Researcher: What surface does this antibody Fv cover on its target, a thioesterase from Alphaproteobacteria?

Target: MYPVVRMLKEMVKNRNADPLPLTGTHVSQHICWPWDIDIWMELNNGRTLTLLDLGRIPLAMRIGLIKVMRRERWSMTMAGVTVRYRRRIRTFERFEIHSRAICWDDKFIYLEQSSWKRDGECANHALYRAALTDRNGIVPPARIAEAMGVEATSPEIPEFAKAWIAAEALRPWPPMQD

Starting antibody: VH: QVQLVQSGAEVKKPGASVKVSCKASGYTFEDDANHWVRQAPGQGLEYMGWISDFDGITNYAQKFQGRVTMTRDTSISTVYMEVRRLRSDDTAVYYCATSEYGALVWGQGTLVTVSS VL: DIVMTQSPSSLSASVGDRVTITCRASQNVGDDLHWYQHEPGKAPKLLIYAADRLAGGVTSRFSGSGSGTDFTLTISTLQPEDFATYYCLQMGGWIGTFGGGTKVDIK

Predicted complex (target, then binder):
Amino acid sequence: MYPVVRMLKEMVKNRNADPLPLTGTHVSQHICWPWDIDIWMELNNGRTLTLLDLGRIPLAMRIGLIKVMRRERWSMTMAGVTVRYRRRIRTFERFEIHSRAICWDDKFIYLEQSSWKRDGECANHALYRAALTDRNGIVPPARIAEAMGVEATSPEIPEFAKAWIAAEALRPWPPMQD
Amino acid sequence: QVQLVQSGAEVKKPGASVKVSCKASGYTFEDDANHWVRQAPGQGLEYMGWISDFDGITNYAQKFQGRVTMTRDTSISTVYMEVRRLRSDDTAVYYCATSEYGALVWGQGTLVTVSS
Amino acid sequence: DIVMTQSPSSLSASVGDRVTITCRASQNVGDDLHWYQHEPGKAPKLLIYAADRLAGGVTSRFSGSGSGTDFTLTISTLQPEDFATYYCLQMGGWIGTFGGGTKVDIK
Repeated sequence: MYPVVRMLKEMVKNRNADPLPLTGTHVSQHICWPWDIDIWMELNNGRTLTLLDLGRIPLAMRIGLIKVMRRERWSMTMAGVTVRYRRRIRTFERFEIHSRAICWDDKFIYLEQSSWKRDGECANHALYRAALTDRNGIVPPARIAEAMGVEATSPEIPEFAKAWIAAEALRPWPPMQD
Repeated sequence: QVQLVQSGAEVKKPGASVKVSCKASGYTFEDDANHWVRQAPGQGLEYMGWISDFDGITNYAQKFQGRVTMTRDTSISTVYMEVRRLRSDDTAVYYCATSEYGALVWGQGTLVTVSS
Repeated sequence: DIVMTQSPSSLSASVGDRVTITCRASQNVGDDLHWYQHEPGKAPKLLIYAADRLAGGVTSRFSGSGSGTDFTLTISTLQPEDFATYYCLQMGGWIGTFGGGTKVDIK
């Protein structure tokens, strides 16, 4: 079940939070509940993706993106994700989600999120590909940057993101037509 | 640092009820679970149940279902644990706890004595 | 509820002895098992969390091992302050449960 109440709390908590620079990191605090756990006695892999939303939406609020999206009538679509799962998050463990935008290309914005346990261990790392759209299709990130009043040139794209972008360009659509 | 401070010792007669409070500080009350454990004289530790500080959902160990009620008051960062229809074998030190690293970290304990 | 079977229930030992305490869970709890030291009149003290991880400020004389259903706490060289009762706690289910405890007495 989508955590509507947990999301609403995060949005209310952050409506007056200090703004972040475009590539600033938003840190949010969470706990793993028994209903978040799978048959392996850890945070469910799919549930992890759901909980990452709890950090991503407040990030968008704090960098000023939500206000721009409302003004321009743009929508956000999550177009892809890759996740590294390294450590278990157990029932009743508290953890932080760190969320930030890192770069963009001519179609997509890339952002990363990681979950950190209170003992200092990183449990997972996700790289997201997002698009903003209007009635005419994908809004180029250069236009988004201009609407936000920031430089249209992307920060340098990290090597790991370049590699992922290249790999996605090779993956066929429709899939499994061999 | 999380600090849990419990209400003081109580003496009750059989058949009465007792309500023990647990006040939290050091992080937001709404981001955690509050667990309850007891120890009767000469006995081991006994897990009673937990309440979500966020939405008030409760879960009780089988032995305590029907006699124990946990509630919360988020405005003062406080959780309450009530035992009804007290018997002499409910005499115990009652602990509230929060989780750290998936394990429990405890309040100072509250002695409840049930005597006729 | 998950049953934790802890043994022995008591033991006598001398300063300097190696002490081993075991817990068995009635079903798989992964590594969500924790060890506590308890002295009367004080709150329980966390020693080992997640089966084998030493809690902050706890001497390395204490160690834990195991996963799934079988777990062990070891005190390598017993000290005078280690005469106490020890409990395992599983938190892998919806409801936690303690083992029955092991009282470590001075011989």

Modeller: It covers a hydrophobic patch of W33, P34, W35 and F92, bordered by basic residues such as R6, K9, R90 and R94. Antibody residues are labelled heavy or light, the rest are the target's, and numbering is sequential along each chain. Every structure and effect on binding here comes from computation, not experiment.

Researcher: Heavy F54 rests against V5, R6 and K9. What does heavy F54L do?

Modeller: Predicted binding is about the same, so the parent sequence, the best so far, stays. Leucine keeps those contacts and adds W33, suggesting that the ring is dispensable.

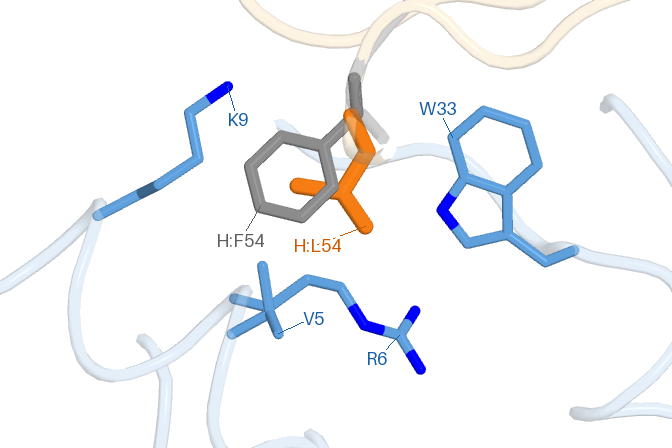
Heavy F54L beside V5, R6, K9 and W33, with the old side chain gray, the new orange and the target blue. Each close-up shows one of several predicted models, with close polar atoms joined by dashes; a bond that most other predictions lack is treated as absent in the text.

Researcher: And heavy A33L/D53N/I57V with light D32M? Heavy A33 touches W33 and F92, heavy D53 nothing consistently, heavy I57 W35, and light D32 R90.

Modeller: This candidate is much less likely to bind, by the model. Heavy L33 adds I31 and light M32 adds I37, M41 and T91, but heavy V57 loses W35. Extra packing may not repay uncovering W35 and removing an acid beside R90.

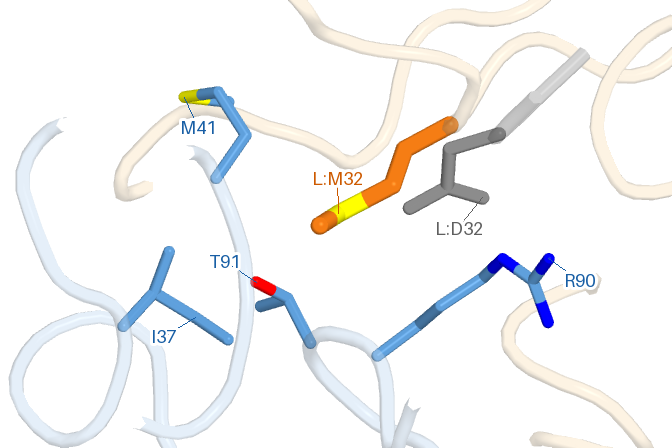
Light D32M with target I37, M41, R90 and T91.

Researcher: What about heavy E30D/D31E/Y101D with light R53N? Both heavy acids engage K9, heavy Y101 lies against R118 and D119, and light R53 pairs with D119 and E121.

Modeller: The prediction hardly moves, and the parent sequence stands. Salt bridges to K9, D119 and E121 disappear, and heavy D101 sits near acidic E93. Removing light R53 from beside R87, R90 and K117 may compensate by easing repulsion.

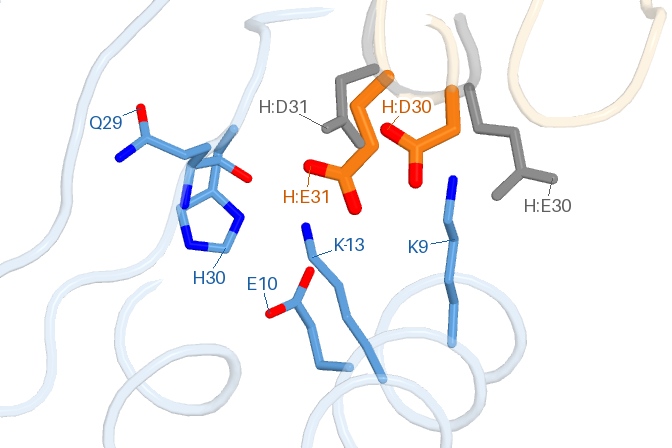
Heavy E30D/D31E with target K9, E10 and K13.

Researcher: Heavy H35 contacts F92, while light G92 grazes M41 and T91. How does heavy H35I with light G92T fare?

Modeller: The pair is expected to hurt. Light T92 meets M41, but heavy I35 leaves F92, and heavy S99 loses its hydrogen bond to the F92 backbone. That looser hold plausibly accounts for it.

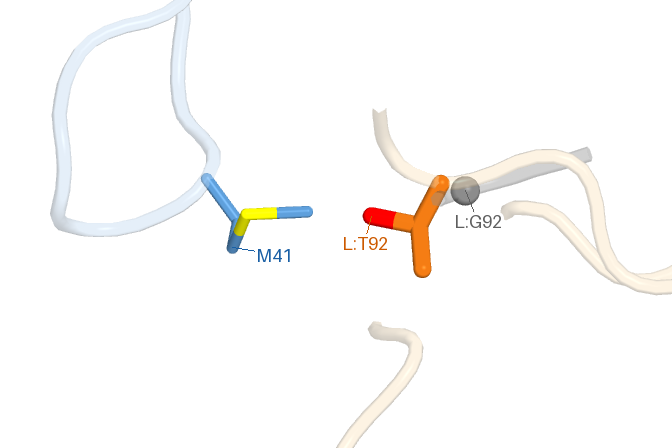
Light G92T with target M41.

Researcher: Light G30 only brushes M41. What comes of light G30H?

Modeller: It is computed to be neutral and is not kept. Histidine hydrogen-bonds to the W40 and M41 backbones and contacts M41, E42 and R88. The contacts don't explain why no gain follows.

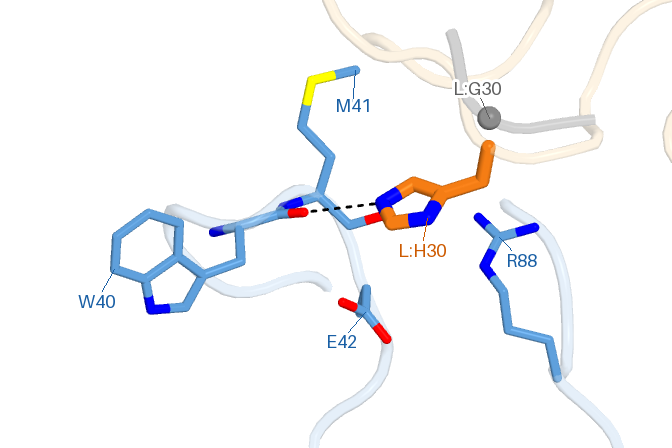
Light G30H with target W40, M41, E42 and R88.

Researcher: Consider heavy S52V/F54Y with light N28A/R53Q. Heavy S52 touches W33, heavy F54 the helix around R6, light N28 marginally M41, and light R53 the acids D119 and E121.

Modeller: Predicted binding is weaker. Heavy V52 retains W33, but heavy W50 loses it, heavy Y54 loses R6, and light Q53 forms no salt bridges. Since light R53N loses those bridges in a neutral candidate, disturbed packing may matter more.

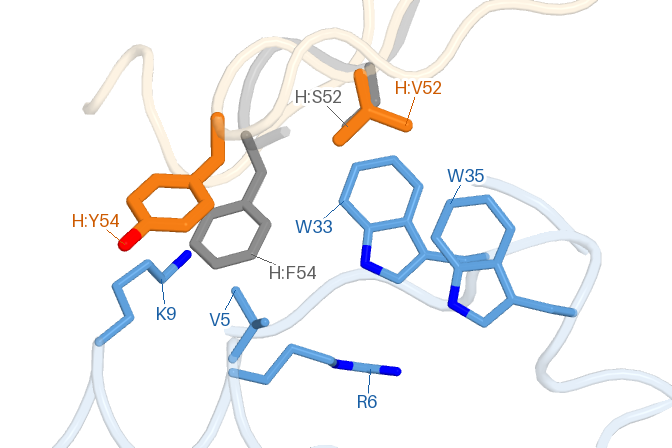
Heavy S52V/F54Y with target V5, R6, K9, W33 and W35.

Researcher: Heavy D31 pairs with K9, and light V29 skims M41. What of heavy D31E with light V29N?

Modeller: Together they are predicted to stabilize the complex, and both enter the parent sequence. Heavy E31 bridges R6 and K9, touches I31 and hydrogen-bonds to W33, while light N29 still skims M41. Glutamate's reach may outweigh its nearness to E10, though neither swap is isolated, and heavy D31E also appears in the earlier neutral group, without those bonds.

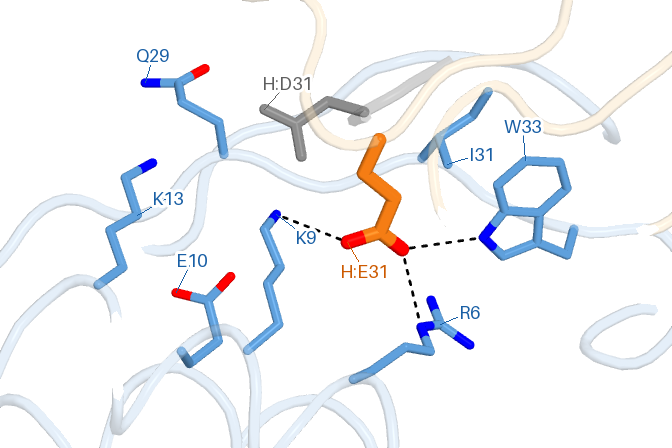
Heavy D31E with target R6, K9, E10, I31 and W33.

Researcher: And heavy E30D/F54L/S99T with light G30H? Heavy E30 now pairs with K13, heavy F54 covers V5, R6 and K9, heavy S99 holds F92, and light G30 grazes R88.

Modeller: The combination is computed to be favorable and becomes the parent sequence. Heavy D30 bridges both K9 and K13, heavy L54 keeps the helix contacts, heavy T99 adds a backbone hydrogen bond to R94, and light H30 meets W40, M41 and R90. These gains apparently outweigh the salt bridges light D31 loses, but no single swap can be credited.

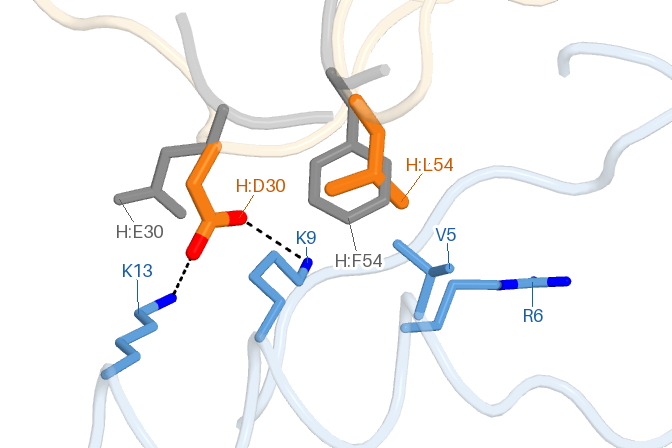
Heavy E30D/F54L with target V5, R6, K9 and K13.

Researcher: Heavy F29 lies against R94, and light D32 against R90. What happens with heavy F29W and light D32R?

Modeller: They are expected to hurt greatly. The model cannot place this antibody reliably, so a bulkier ring or repulsion from R90 are only guesses at the cause.

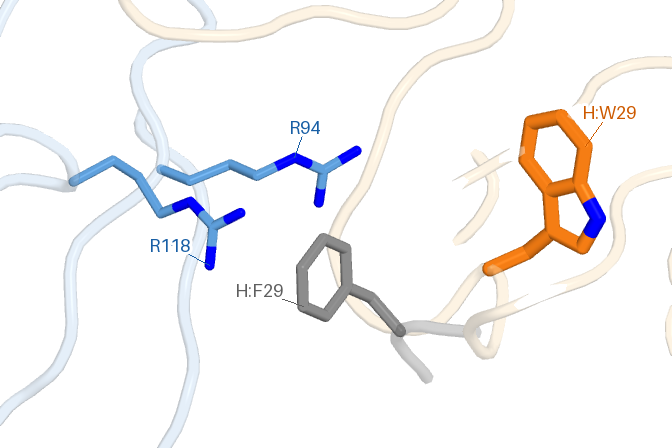
Heavy F29W, overlaid on the parent's pose, with target R94 and R118.

Researcher: Take heavy E31V/I57V with light N29K/G92N. Heavy E31 bonds to R6, K9 and W33, heavy I57 covers W35, and both light residues brush M41.

Modeller: Predicted binding is far weaker. Heavy V31 forfeits those bonds, heavy V57 scarcely reaches W35, and light K29 finds no lasting partner. Light N92 hydrogen-bonds to T91, probably too little compensation.

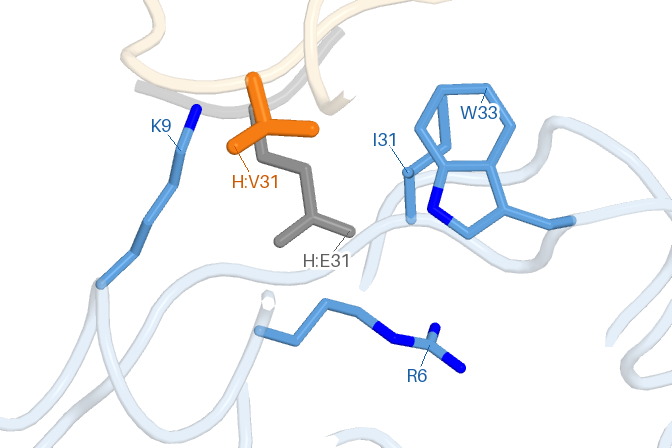
Heavy E31V with target R6, K9, I31 and W33.

Researcher: How about heavy F29G/L54E/T98S with light Y49S? Heavy F29 and heavy T98 contact R94, heavy L54 covers V5, R6 and K9, and light Y49 grazes D119.

Modeller: These are predicted to destabilize the complex severely. Heavy E54 bonds to R6 and W33 but leaves V5, and the three smaller residues largely lose touch with the target. Poorer packing and the missing heavy T98 hydrogen bond may both contribute.

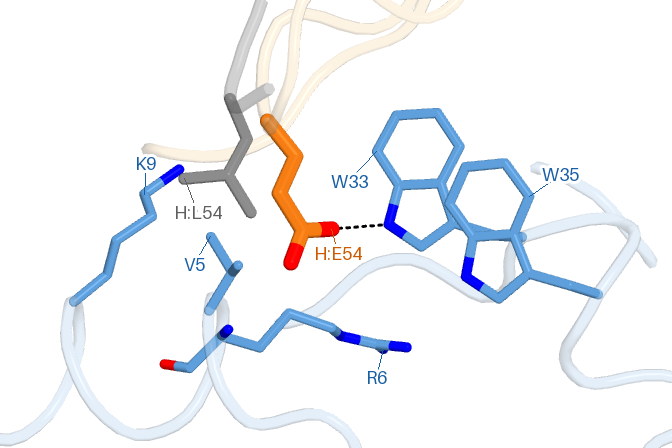
Heavy L54E with target V5, R6, K9 and W33.

Researcher: And heavy D32F with light H30L/G92S/W94M? Heavy D32 pairs with R94, light H30 touches W40 and M41, light G92 skims M41, and light W94 covers P34 and W35.

Modeller: By the model, binding is far less likely. Light L30 preserves its contacts and light S92 meets M41, but heavy F32 cannot pair with R94 and light M94 misses W35. Those losses seem the likeliest causes.

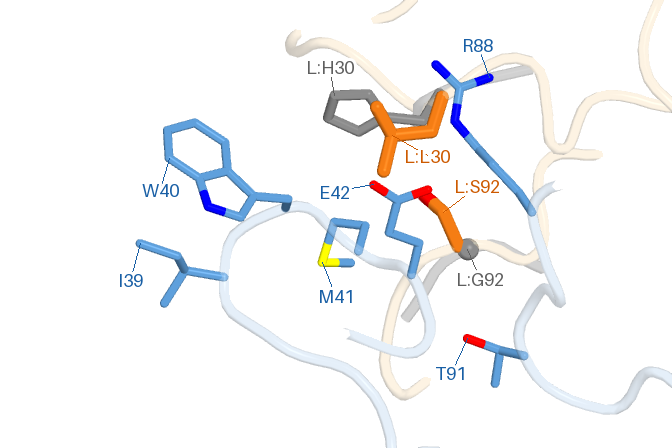
Light H30L/G92S with target W40, M41, R88 and T91.

Researcher: Heavy D30 bridges K9 and K13, and heavy H35 adjoins F92. What follows from heavy D30Y/H35M?

Modeller: It is computed to be strongly unfavorable. Tyrosine merely touches K9, methionine leaves F92, and heavy E31 loses its salt bridges too. Both the charged rim and the hydrophobic patch appear to suffer.

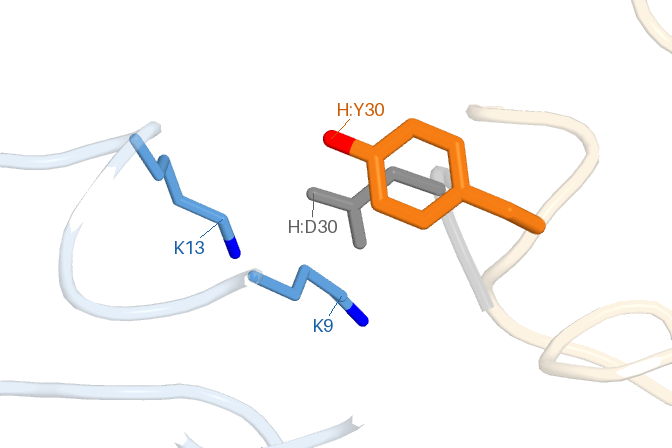
Heavy D30Y with target K9 and K13, the old binder overlaid on the new pose.

Researcher: Heavy D53 has no consistent target partner. What does heavy D53T do?

Modeller: It is expected to help, and joins the parent sequence. Threonine has no consistent partner either. Heavy D30 loses both its K9 bridge and its proximity to E10, and heavy F29 leaves R94, so the contacts offer no clear explanation.

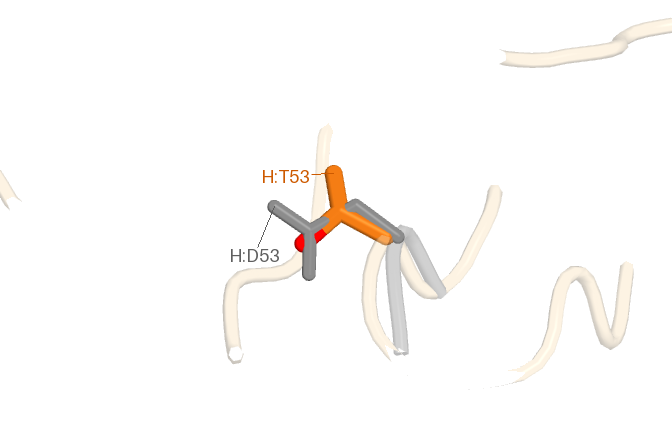
Heavy D53T, with no target residue near enough to draw.

Researcher: And heavy Y101W, where tyrosine rests on R118 and D119?

Modeller: Predicted binding is essentially unchanged, so tyrosine stays. Tryptophan contacts the same pair, suggesting that either ring serves.

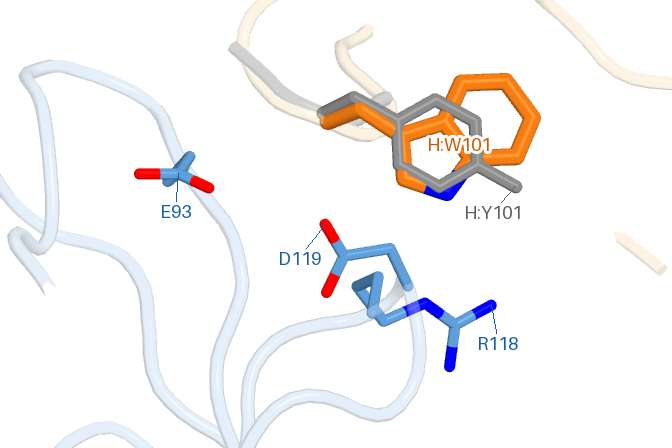
Heavy Y101W with target E93, R118 and D119.

Researcher: Light G93 brushes P34, T91 and F92. What about light G93A?

Modeller: The model sees little difference, and glycine is retained. Alanine only grazes T91 and F92, so its methyl probably adds little.

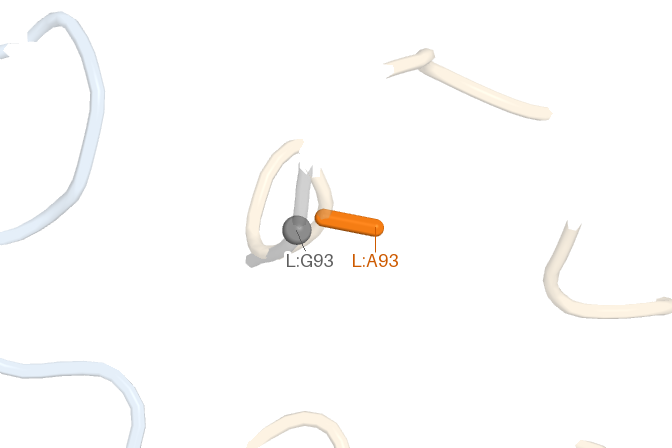
Light G93A, with no target residue within drawing distance.

Researcher: Which design is best overall?

Modeller: The one carrying heavy E30D/D31E/D53T/F54L/S99T and light V29N/G30H. Its predicted binding is far stronger than the starting antibody's, and its interface is modelled with confidence.

Sequence: VH: QVQLVQSGAEVKKPGASVKVSCKASGYTFDEDANHWVRQAPGQGLEYMGWISTLDGITNYAQKFQGRVTMTRDTSISTVYMEVRRLRSDDTAVYYCATTEYGALVWGQGTLVTVSS VL: DIVMTQSPSSLSASVGDRVTITCRASQNNHDDLHWYQHEPGKAPKLLIYAADRLAGGVTSRFSGSGSGTDFTLTISTLQPEDFATYYCLQMGGWIGTFGGGTKVDIK

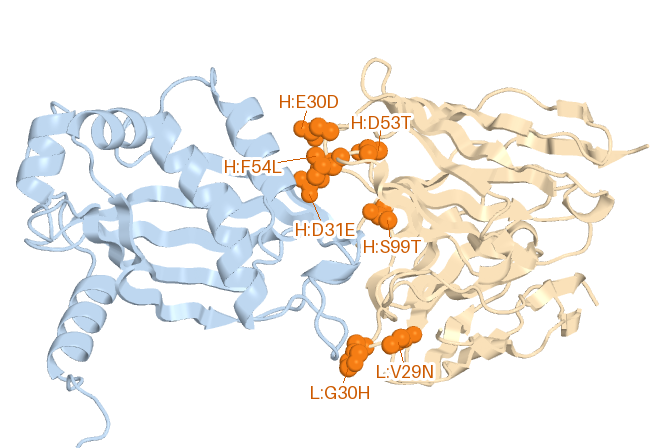
The final complex, target pale blue and binder pale orange, with changed side chains as orange spheres.

Researcher: What does this target want from a binder?

Modeller: The predictions favor acids facing the basic rim: heavy D30 at K13, the longer heavy E31 at K9 and W33, and heavy D32 at R94. Over the hydrophobic patch, they favor keeping small heavy A33, the rings of heavy H35, heavy W50 and light W94, and heavy T99's hydrogen bond to the F92 backbone. Leucine or phenylalanine suits heavy 54, either tested ring suits heavy 101, and threonine is preferred to aspartate at heavy 53.

They disfavor replacing those acids or light D32 with hydrophobic or basic residues, and loosening the cover on F92 or W35, though these warnings rest on combined swaps. Extra contacts around M41 do not by themselves improve predicted binding.